# Exploring a nanobody's interface with a venom phospholipase

The target was basic phospholipase A2 B, a phospholipid-cleaving venom enzyme from the pit viper Gloydius halys. The site spanned helices and loops, mixing hydrophobic side chains with lysines and exposed backbone.

Target sequence: SLLQFRKMIKKMTGKEPVVSYAFYGCYCGSGGRGKPKDATDRCCFVHDCCYEKLTGCDPKWDDYTYSWKNGTIVCGGDDPCKKEVCECDKAAAICFRDNLKTYKKRYMTYPNILCSSKSEKC

Starting nanobody: EVQLVESGGGLVQPGRSLTLSCAASGFIFSIDFTGWYRQAPGKQRELVAAIIFGEIVYADSVKGRFTISRDNAKNSIYLQMNSLRPEDTALYYCAAGYLENRRQYWGQGTQVTVSS

The two are predicted to dock like this:
């Protein structure tokens, strides 16, 4: 679920997930258009694409099974769709951590009007 | 429909203060963020200060000098700008938005010019 994803982000990055990522760039948070602004925004673009492939569960509301092992997220459970949601969220949380060095405060509430480029396809 | 109107801009000397106001009209229940942005000539629009789910964030260049606040009873957002510098010269925009579908509302801007 979205709450589980936020917990992953917090643990991986140390940042408050909603404040730091809910409106970041052109793709972080709900919806999106244009070209991703930077590597962090591209994490969100890829995550959005990851969710688009899923059928049979609701990534925002359905809880998946996961655990932490040696600082690594391990996705589990019997439901293939929910396990794939977990893998999407895991990849994004790792992507955010790996791109913290280029994270920009000026993109935190990025104006949608500046996301006017042709939307990148998955 | 939500409409935002900025006011309080003007010409001021370095070191002085201004208060910008942003009056919101329409229904803005449960706004997820509100903030102030600025755009200097030839530069990209940049975040100055925002309130995001109740948490206040400042651009590094204004931290300690500017204060954002919100008055829900007056449906208004304020930016107190102290110790103004020539590099603060810009067109200042008020914005508000929702996480859902990234809906954002923008004012037309108010000019702030800091010059001797």
């Amino acid at each position: 679920s979205l709450l589980q994803f936020r917990k992953m982000i917090k643990k991986m990055t140390g940042k408050e997930p909603v404040v730091s990522y809910a409106f970041y760039g052109c793709y972080c948070g709900s919806g999106g258009r244009g070209k991703p602004k930077d590597a962090t925004d591209r994490c969100c673009f890829v995550h959005d694409c990851c969710y688009e492939k899923l059928t049979g569960c609701d990534p925002k509301w359905d809880d998946y099974t996961y655990s932490w092992k040696n600082g690594t997220i391990v996705c589990g459970g019997d439901d293939p769709c929910k396990k794939e949601v977990c893998e999407c969220d895991k990849a994004a949380a790792i992507c955010f951590r790996d791109n913290l060095k280029t994270y920009k405060k000026r993109y935190m509430t990025y104006p949608n009007i500046l996301c006017s480029s042709k939307s990148e396809k998955c | 429909e939500v409409q935002l109107v900025e006011s309080g801009g003007g010409l001021v000397q370095p070191g002085r203060s201004l208060t910008l106001s942003c009056a919101a009209s329409g229904f803005i229940f449960s706004i997820d963020f509100t903030g102030w942005y600025r755009q200097a000539p030839g530069k990209q629009r940049e975040l100055v200060a925002a309130i995001i789910f109740g948490e206040i964030v400042y651009a590094d260049s204004v931290k300690g000098r500017f204060t954002i606040s919100r008055d829900n009873a007056k449906n208004s957002i304020y930016l107190q700008m102290n110790s103004l510098r020539p590099e603060d010269t810009a067109l200042y925009y008020c914005a508000a938005g929702y996480l859902e579908n990234r809906r954002q509302y923008w004012g037309q801007g108010t000019q702030v010019t800091v010059s001797s």

All structures and binding outcomes here were computed rather than measured. Each variant was made from the baseline, meaning the best design so far. Numbering runs sequentially along each chain, without an antibody scheme, and CDR1 to CDR3 are the nanobody's binding loops.

## 1. I52V and Q104E

In CDR2, I52 touched target V19, F23 and T109. In CDR3, Q104 lay against target P111 and N112 and hydrogen-bonded to the Y110 and N112 backbone. The mutations yielded a binder predicted to grip less firmly than the baseline. No reliable pose emerged to explain why, and the pair was dropped.

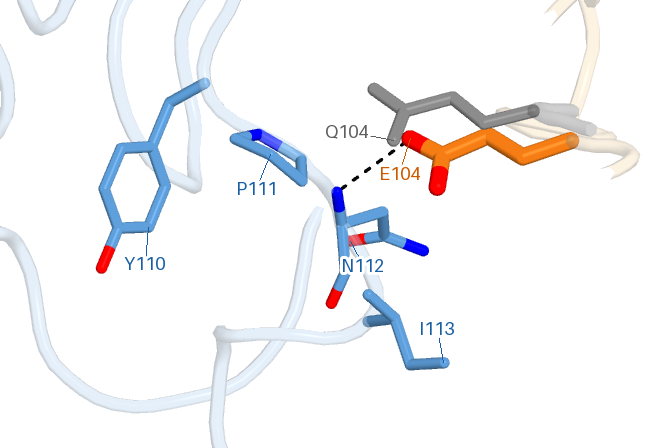
Q104E near target Y110, P111 and N112, with the old side chain gray, the new one orange and target residues blue. Here and below, any dashes link polar atoms that lie close in one sampled model; only those that persist from model to model count as bonds in the text.

## 2. A50H and V57F

In CDR2, A50 grazed target T109 and V57 touched target M108. There was reason to expect neither stronger nor weaker binding. H50 hydrogen-bonded to T109 and F57 reached target V19, but binder D60 lost its salt bridge to target K105, perhaps offsetting those gains. The baseline stayed.

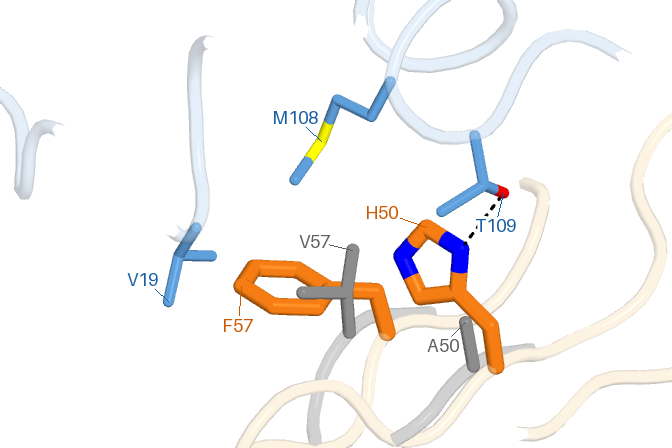
A50H and V57F beside target V19, M108 and T109.

## 3. E55W and Q104L

CDR2's E55 rested on target V19, while Q104 bonded to the target backbone. With tryptophan and leucine swapped in, predicted binding ended up far weaker, and both were discarded. There was no dependable pose, though added bulk and leucine's lack of side-chain hydrogen bonds were plausible causes.

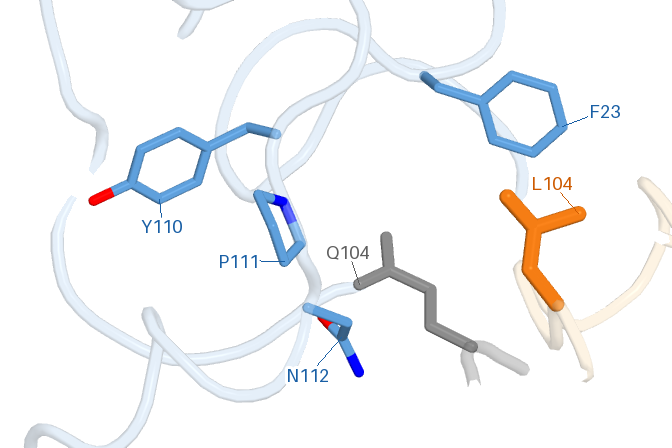
Q104L with target F23, Y110, P111 and N112.

## 4. L99A and Q104E

CDR3's L99 touched target A22 and F23, and Q104 held the target's Y110–N112 stretch. This pair yielded a modelled grip about as firm as the baseline's and was not kept. A99 still reached F23 and E104 retained the N112 backbone bond, which may have sufficed.

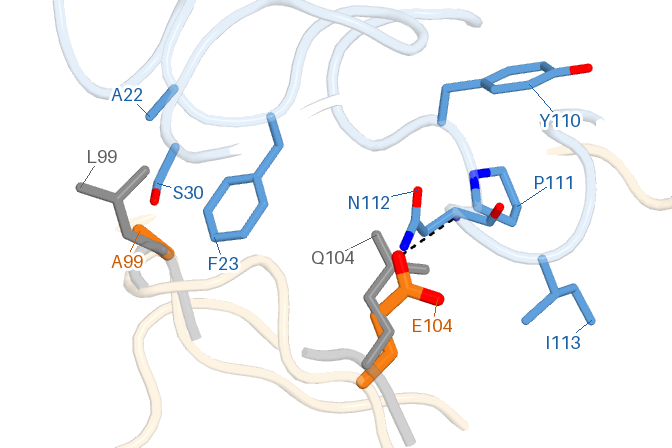
L99A and Q104E among target A22, F23, P111 and N112.

## 5. R102I

CDR3's R102 hydrogen-bonded to target N112 and the backbone of target G25 and C28. With isoleucine there, binding was expected to be about unchanged, so the baseline stood. I102 kept only contact with target S30 and a backbone bond to N112, suggesting that arginine's other bonds brought little net benefit.

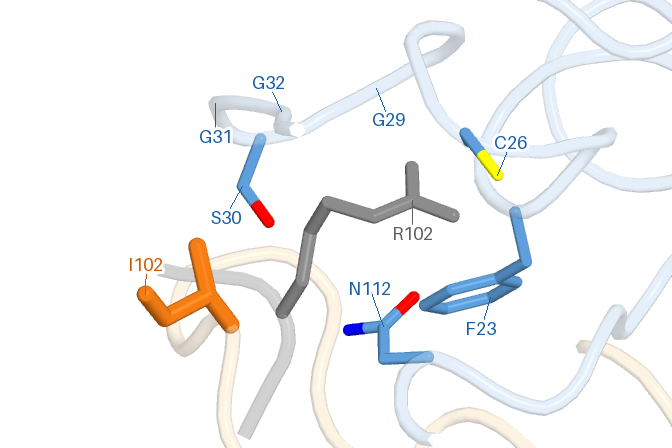
R102I near target C26, S30 and N112.

## 6. L99A and N101P

Within CDR3, L99 leaned on target A22 and F23, while N101 skimmed target S30. With both mutations, the nanobody ended up a stronger predicted binder and became the baseline. Binder R102 gained contact with F23 and a bond to the target's Y110 backbone. P101 itself hardly met the target. It may have stiffened the loop, although neither mutation was tested alone.

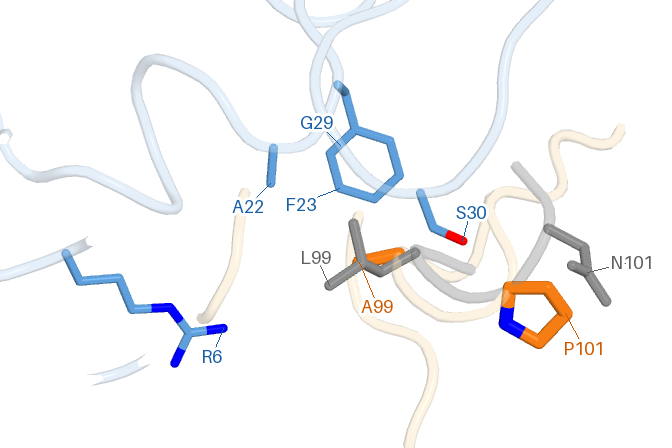
L99A and N101P beside target A22, F23 and S30.

## 7. A99Y and E100T

Binder A99 touched target F23, and neighboring E100 formed a salt bridge with target K60. The mutations yielded a far looser predicted grip and were rejected. Without a trustworthy pose, crowding by tyrosine and loss of the charge remained only possibilities.

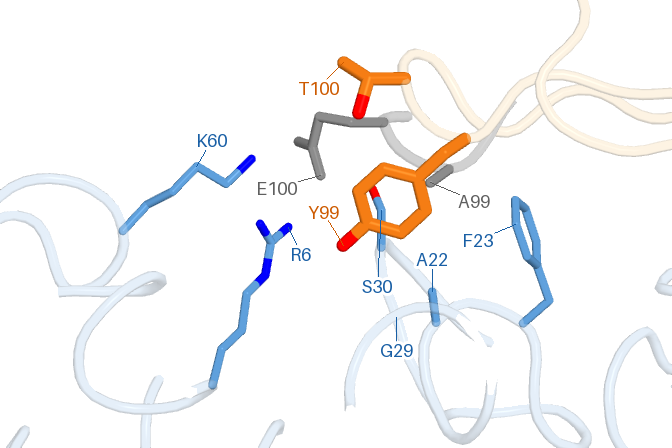
A99Y and E100T with target F23, S30 and K60.

## 8. Q104E

Binder Q104 still bonded to the backbone of target Y110 and N112. There was reason to expect similar binding from glutamate, and the baseline stayed. E104 kept the N112 bond and its packing on target P111. It lost the apparently dispensable Y110 bond, consistent with a carboxylate's inability to donate hydrogen bonds.

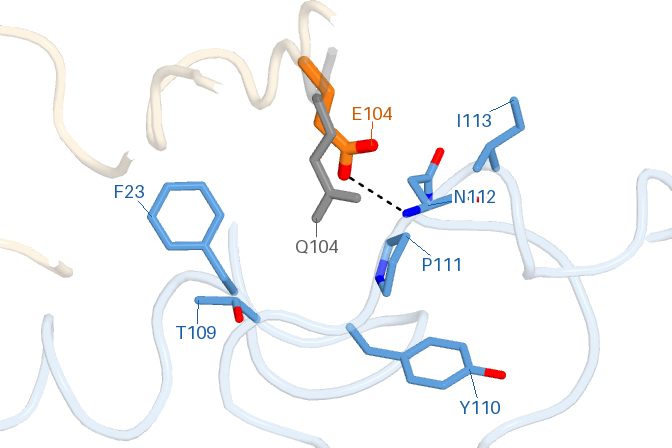
Q104E alongside target Y110, P111, N112 and I113.

## 9. E100Q and Q104T

Binder E100 paired with target K60, and Q104 lay along the target's Y110–N112 stretch. After both swaps, predicted binding ended up much like the baseline's, so neither was adopted. Q100 traded the salt bridge for contact with target L2, and T104 only brushed N112. A new bond from binder W106 to N112 may have compensated.

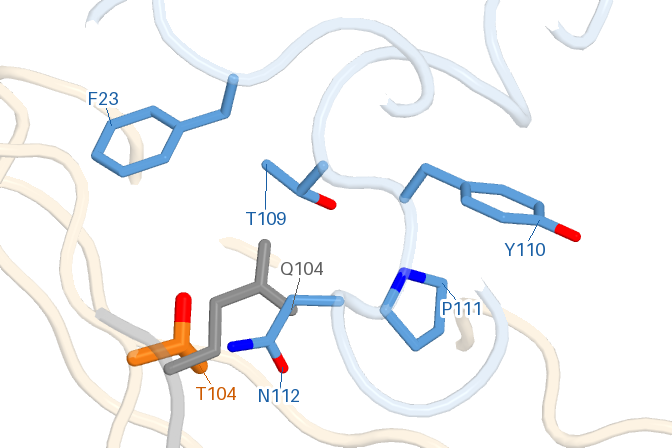
Q104T near target Y110, P111 and N112.

## 10. F53Y and R102L

CDR2's F53 touched target V18 and F23, while R102 bonded to the target backbone around F23–C28 and at Y110. The pair yielded a binder computed to hold less firmly and was dropped. Its pose was too uncertain to implicate either mutation.

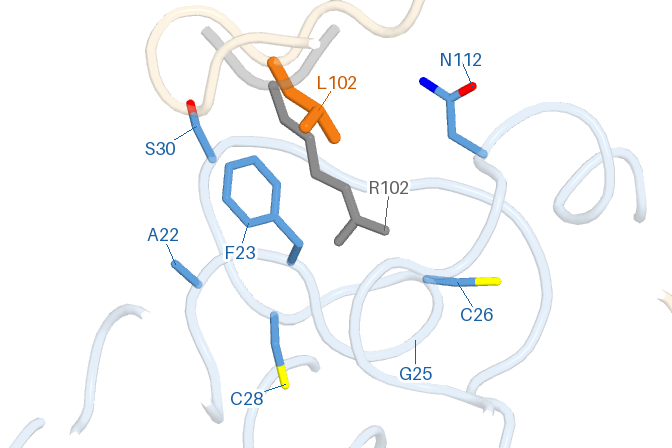
R102L among target F23, G25, C28 and S30.

## 11. E100H

This mutation replaced the CDR3 glutamate paired with target K60. Binding was expected to weaken, so E100 stayed. H100 settled against target S30, and binder D32 lost target F23. The missing salt bridge may have mattered, but could not be the whole explanation, since variant 9 tolerated its loss.

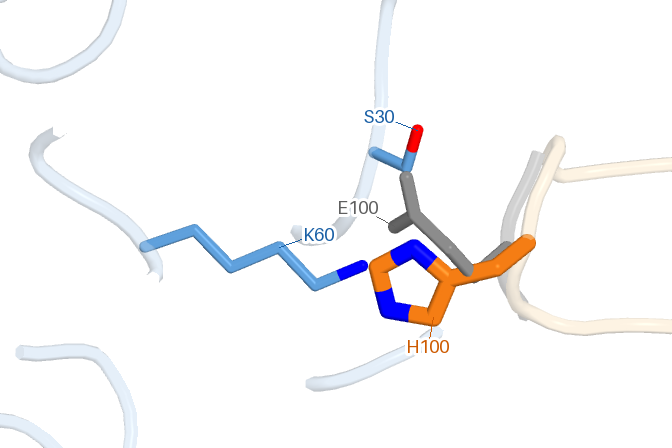
E100H with target S30 and K60.

## 12. E55V and Q104E

Binder E55 sat against target V19, and Q104 against target P111 and N112. With valine and glutamate swapped in, modelled binding ended up stronger, and both were carried forward. V55 still touched V19, while E104 behaved as in variant 8. Since Q104E alone had been neutral, the gain probably came from giving V19 a hydrophobic partner in place of a charge.

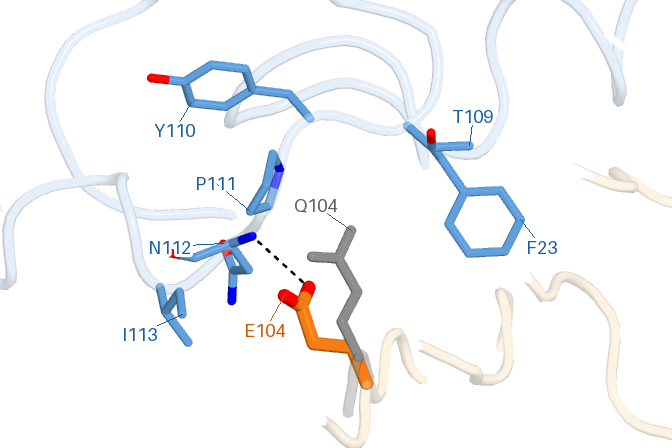
Q104E beside target P111, N112 and I113.

## 13. I52V and Y98R

Binder I52 contacted target V19, F23, M108 and T109, while CDR3's Y98 scarcely reached F23. The mutations yielded about the same predicted grip, leaving the baseline in place. V52 gave up M108 and T109, suggesting those contacts were expendable, and R98 remained peripheral.

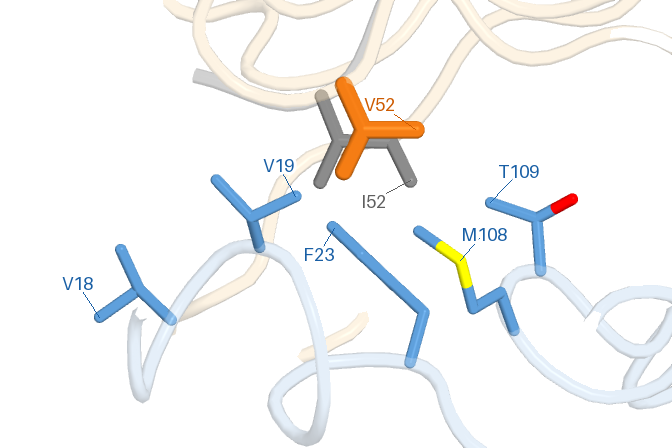
I52V among target V19, F23, M108 and T109.

## 14. V55M

Binder V55 rested on target V19. There was reason to expect weaker binding with methionine, so valine stayed. M55 still touched V19, but binder Y37 and W106 lost packing against target T109 and I113, respectively. A compact side chain seemed to suit this spot better than a long, flexible one.

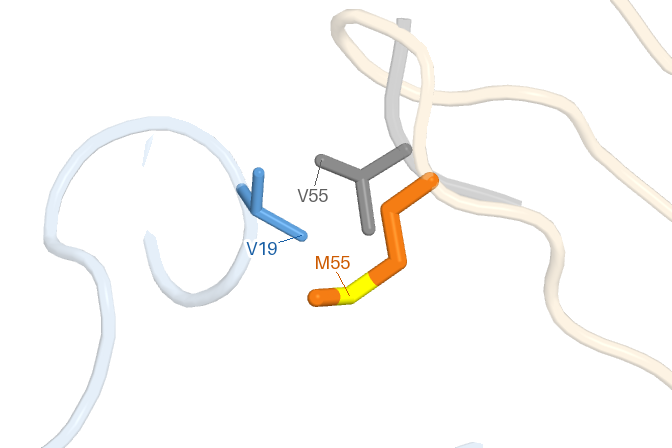
V55M next to target V19.

## 15. F33V and E104L

CDR1's F33 touched target F23, and E104 bonded to the target's N112 backbone. With both swaps, the nanobody ended up a weaker predicted binder and was set aside. V33 still met F23, but binder D32 and F53 no longer did, and L104 lost the backbone bond. Either mutation could have been responsible.

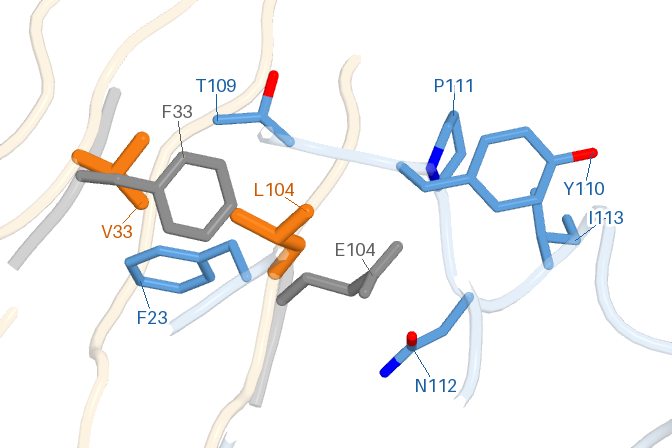
F33V and E104L with target F23, Y110, P111 and N112.

## 16. E104D

Binder E104 lay against target P111 and bonded to the target's N112 backbone. Aspartate yielded a looser computed grip and was rejected. D104 only grazed N112, and binder Y37 lost P111. Because short, neutral threonine had been tolerated in variant 9, the trouble may have been a charge left short of its partner.

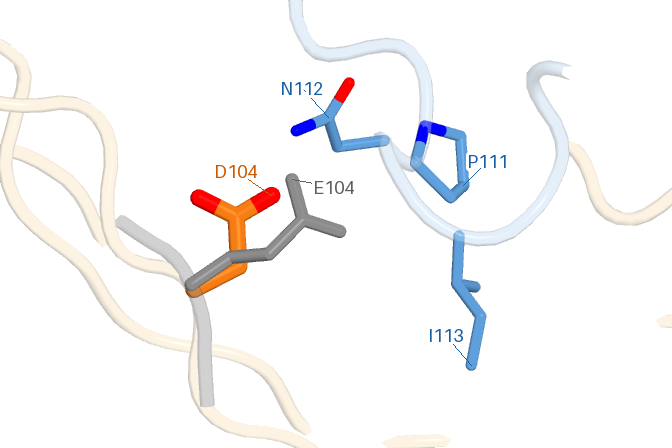
E104D near target P111, N112 and I113.

## 17. F33L

The ring of binder F33 leaned on target F23. Leucine was expected to strengthen binding and joined the baseline. L33 kept F23 and also reached target T109. Its branched shape may have fitted between them better than a flat ring, despite some packing lost elsewhere.

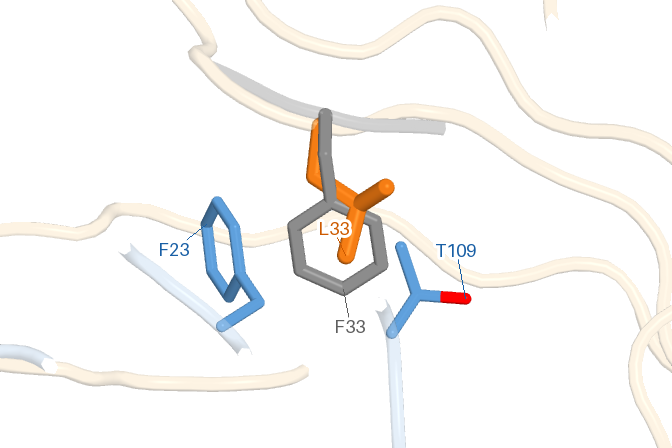
F33L beside target F23 and T109.

## 18. I52V and G97M

Binder I52 spanned target V19, F23, M108 and T109, while CDR3's G97 hardly met F23. With both swapped, predicted binding ended up stronger, and the pair was kept. V52 retained only F23, which M97 and binder F53 now also contacted, and framework R45 reached target L114. Fuller burial of F23 was a plausible cause, though neither mutation was isolated.

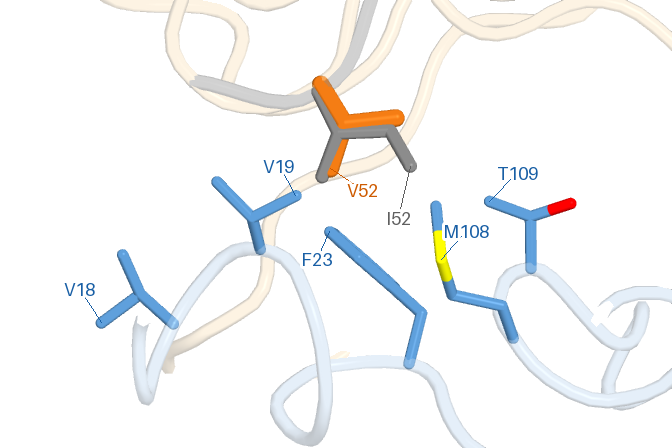
I52V with target V19, F23, M108 and T109.

## What this target wants

Variant 18 was the best design, predicted to bind far better than the start, with a confidently modelled interface. It carried F33L, I52V, E55V, G97M, A99 from L99A, N101P and Q104E.

Final sequence: EVQLVESGGGLVQPGRSLTLSCAASGFIFSIDLTGWYRQAPGKQRELVAAIVFGVIVYADSVKGRFTISRDNAKNSIYLQMNSLRPEDTALYYCAAMYAEPRREYWGQGTQVTVSS

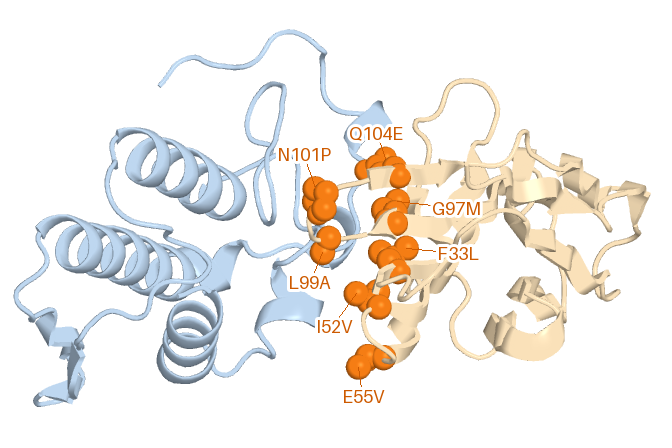
The final complex, with the target pale blue, the binder pale orange and side chains changed from the start as orange spheres.

The predictions favored surrounding target F23 with hydrophobic side chains, here binder L33, V52, F53, M97 and A99. Fit seemed to matter more than size: leucine beat phenylalanine at 33, and compact valine was the best partner tried at 55 for target V19. In CDR3, A99 and P101 were favored as a pair.

Polar contacts bordered that patch. Binder D60 and E100 paired with target K105 and K60, respectively, and framework Y37 hydrogen-bonded to target T109, though D60 and Y37 were never varied. At binder position 104, glutamine or glutamate had the reach to bond with the target's N112 backbone. Position 102 tolerated isoleucine in the starting design despite arginine's extensive bonding.

The predictions argued against methionine at 55, histidine at 100 and aspartate at 104. Tryptophan at 55, tyrosine at 99 and leucine at 104 also deserved caution, although each appeared only alongside another mutation.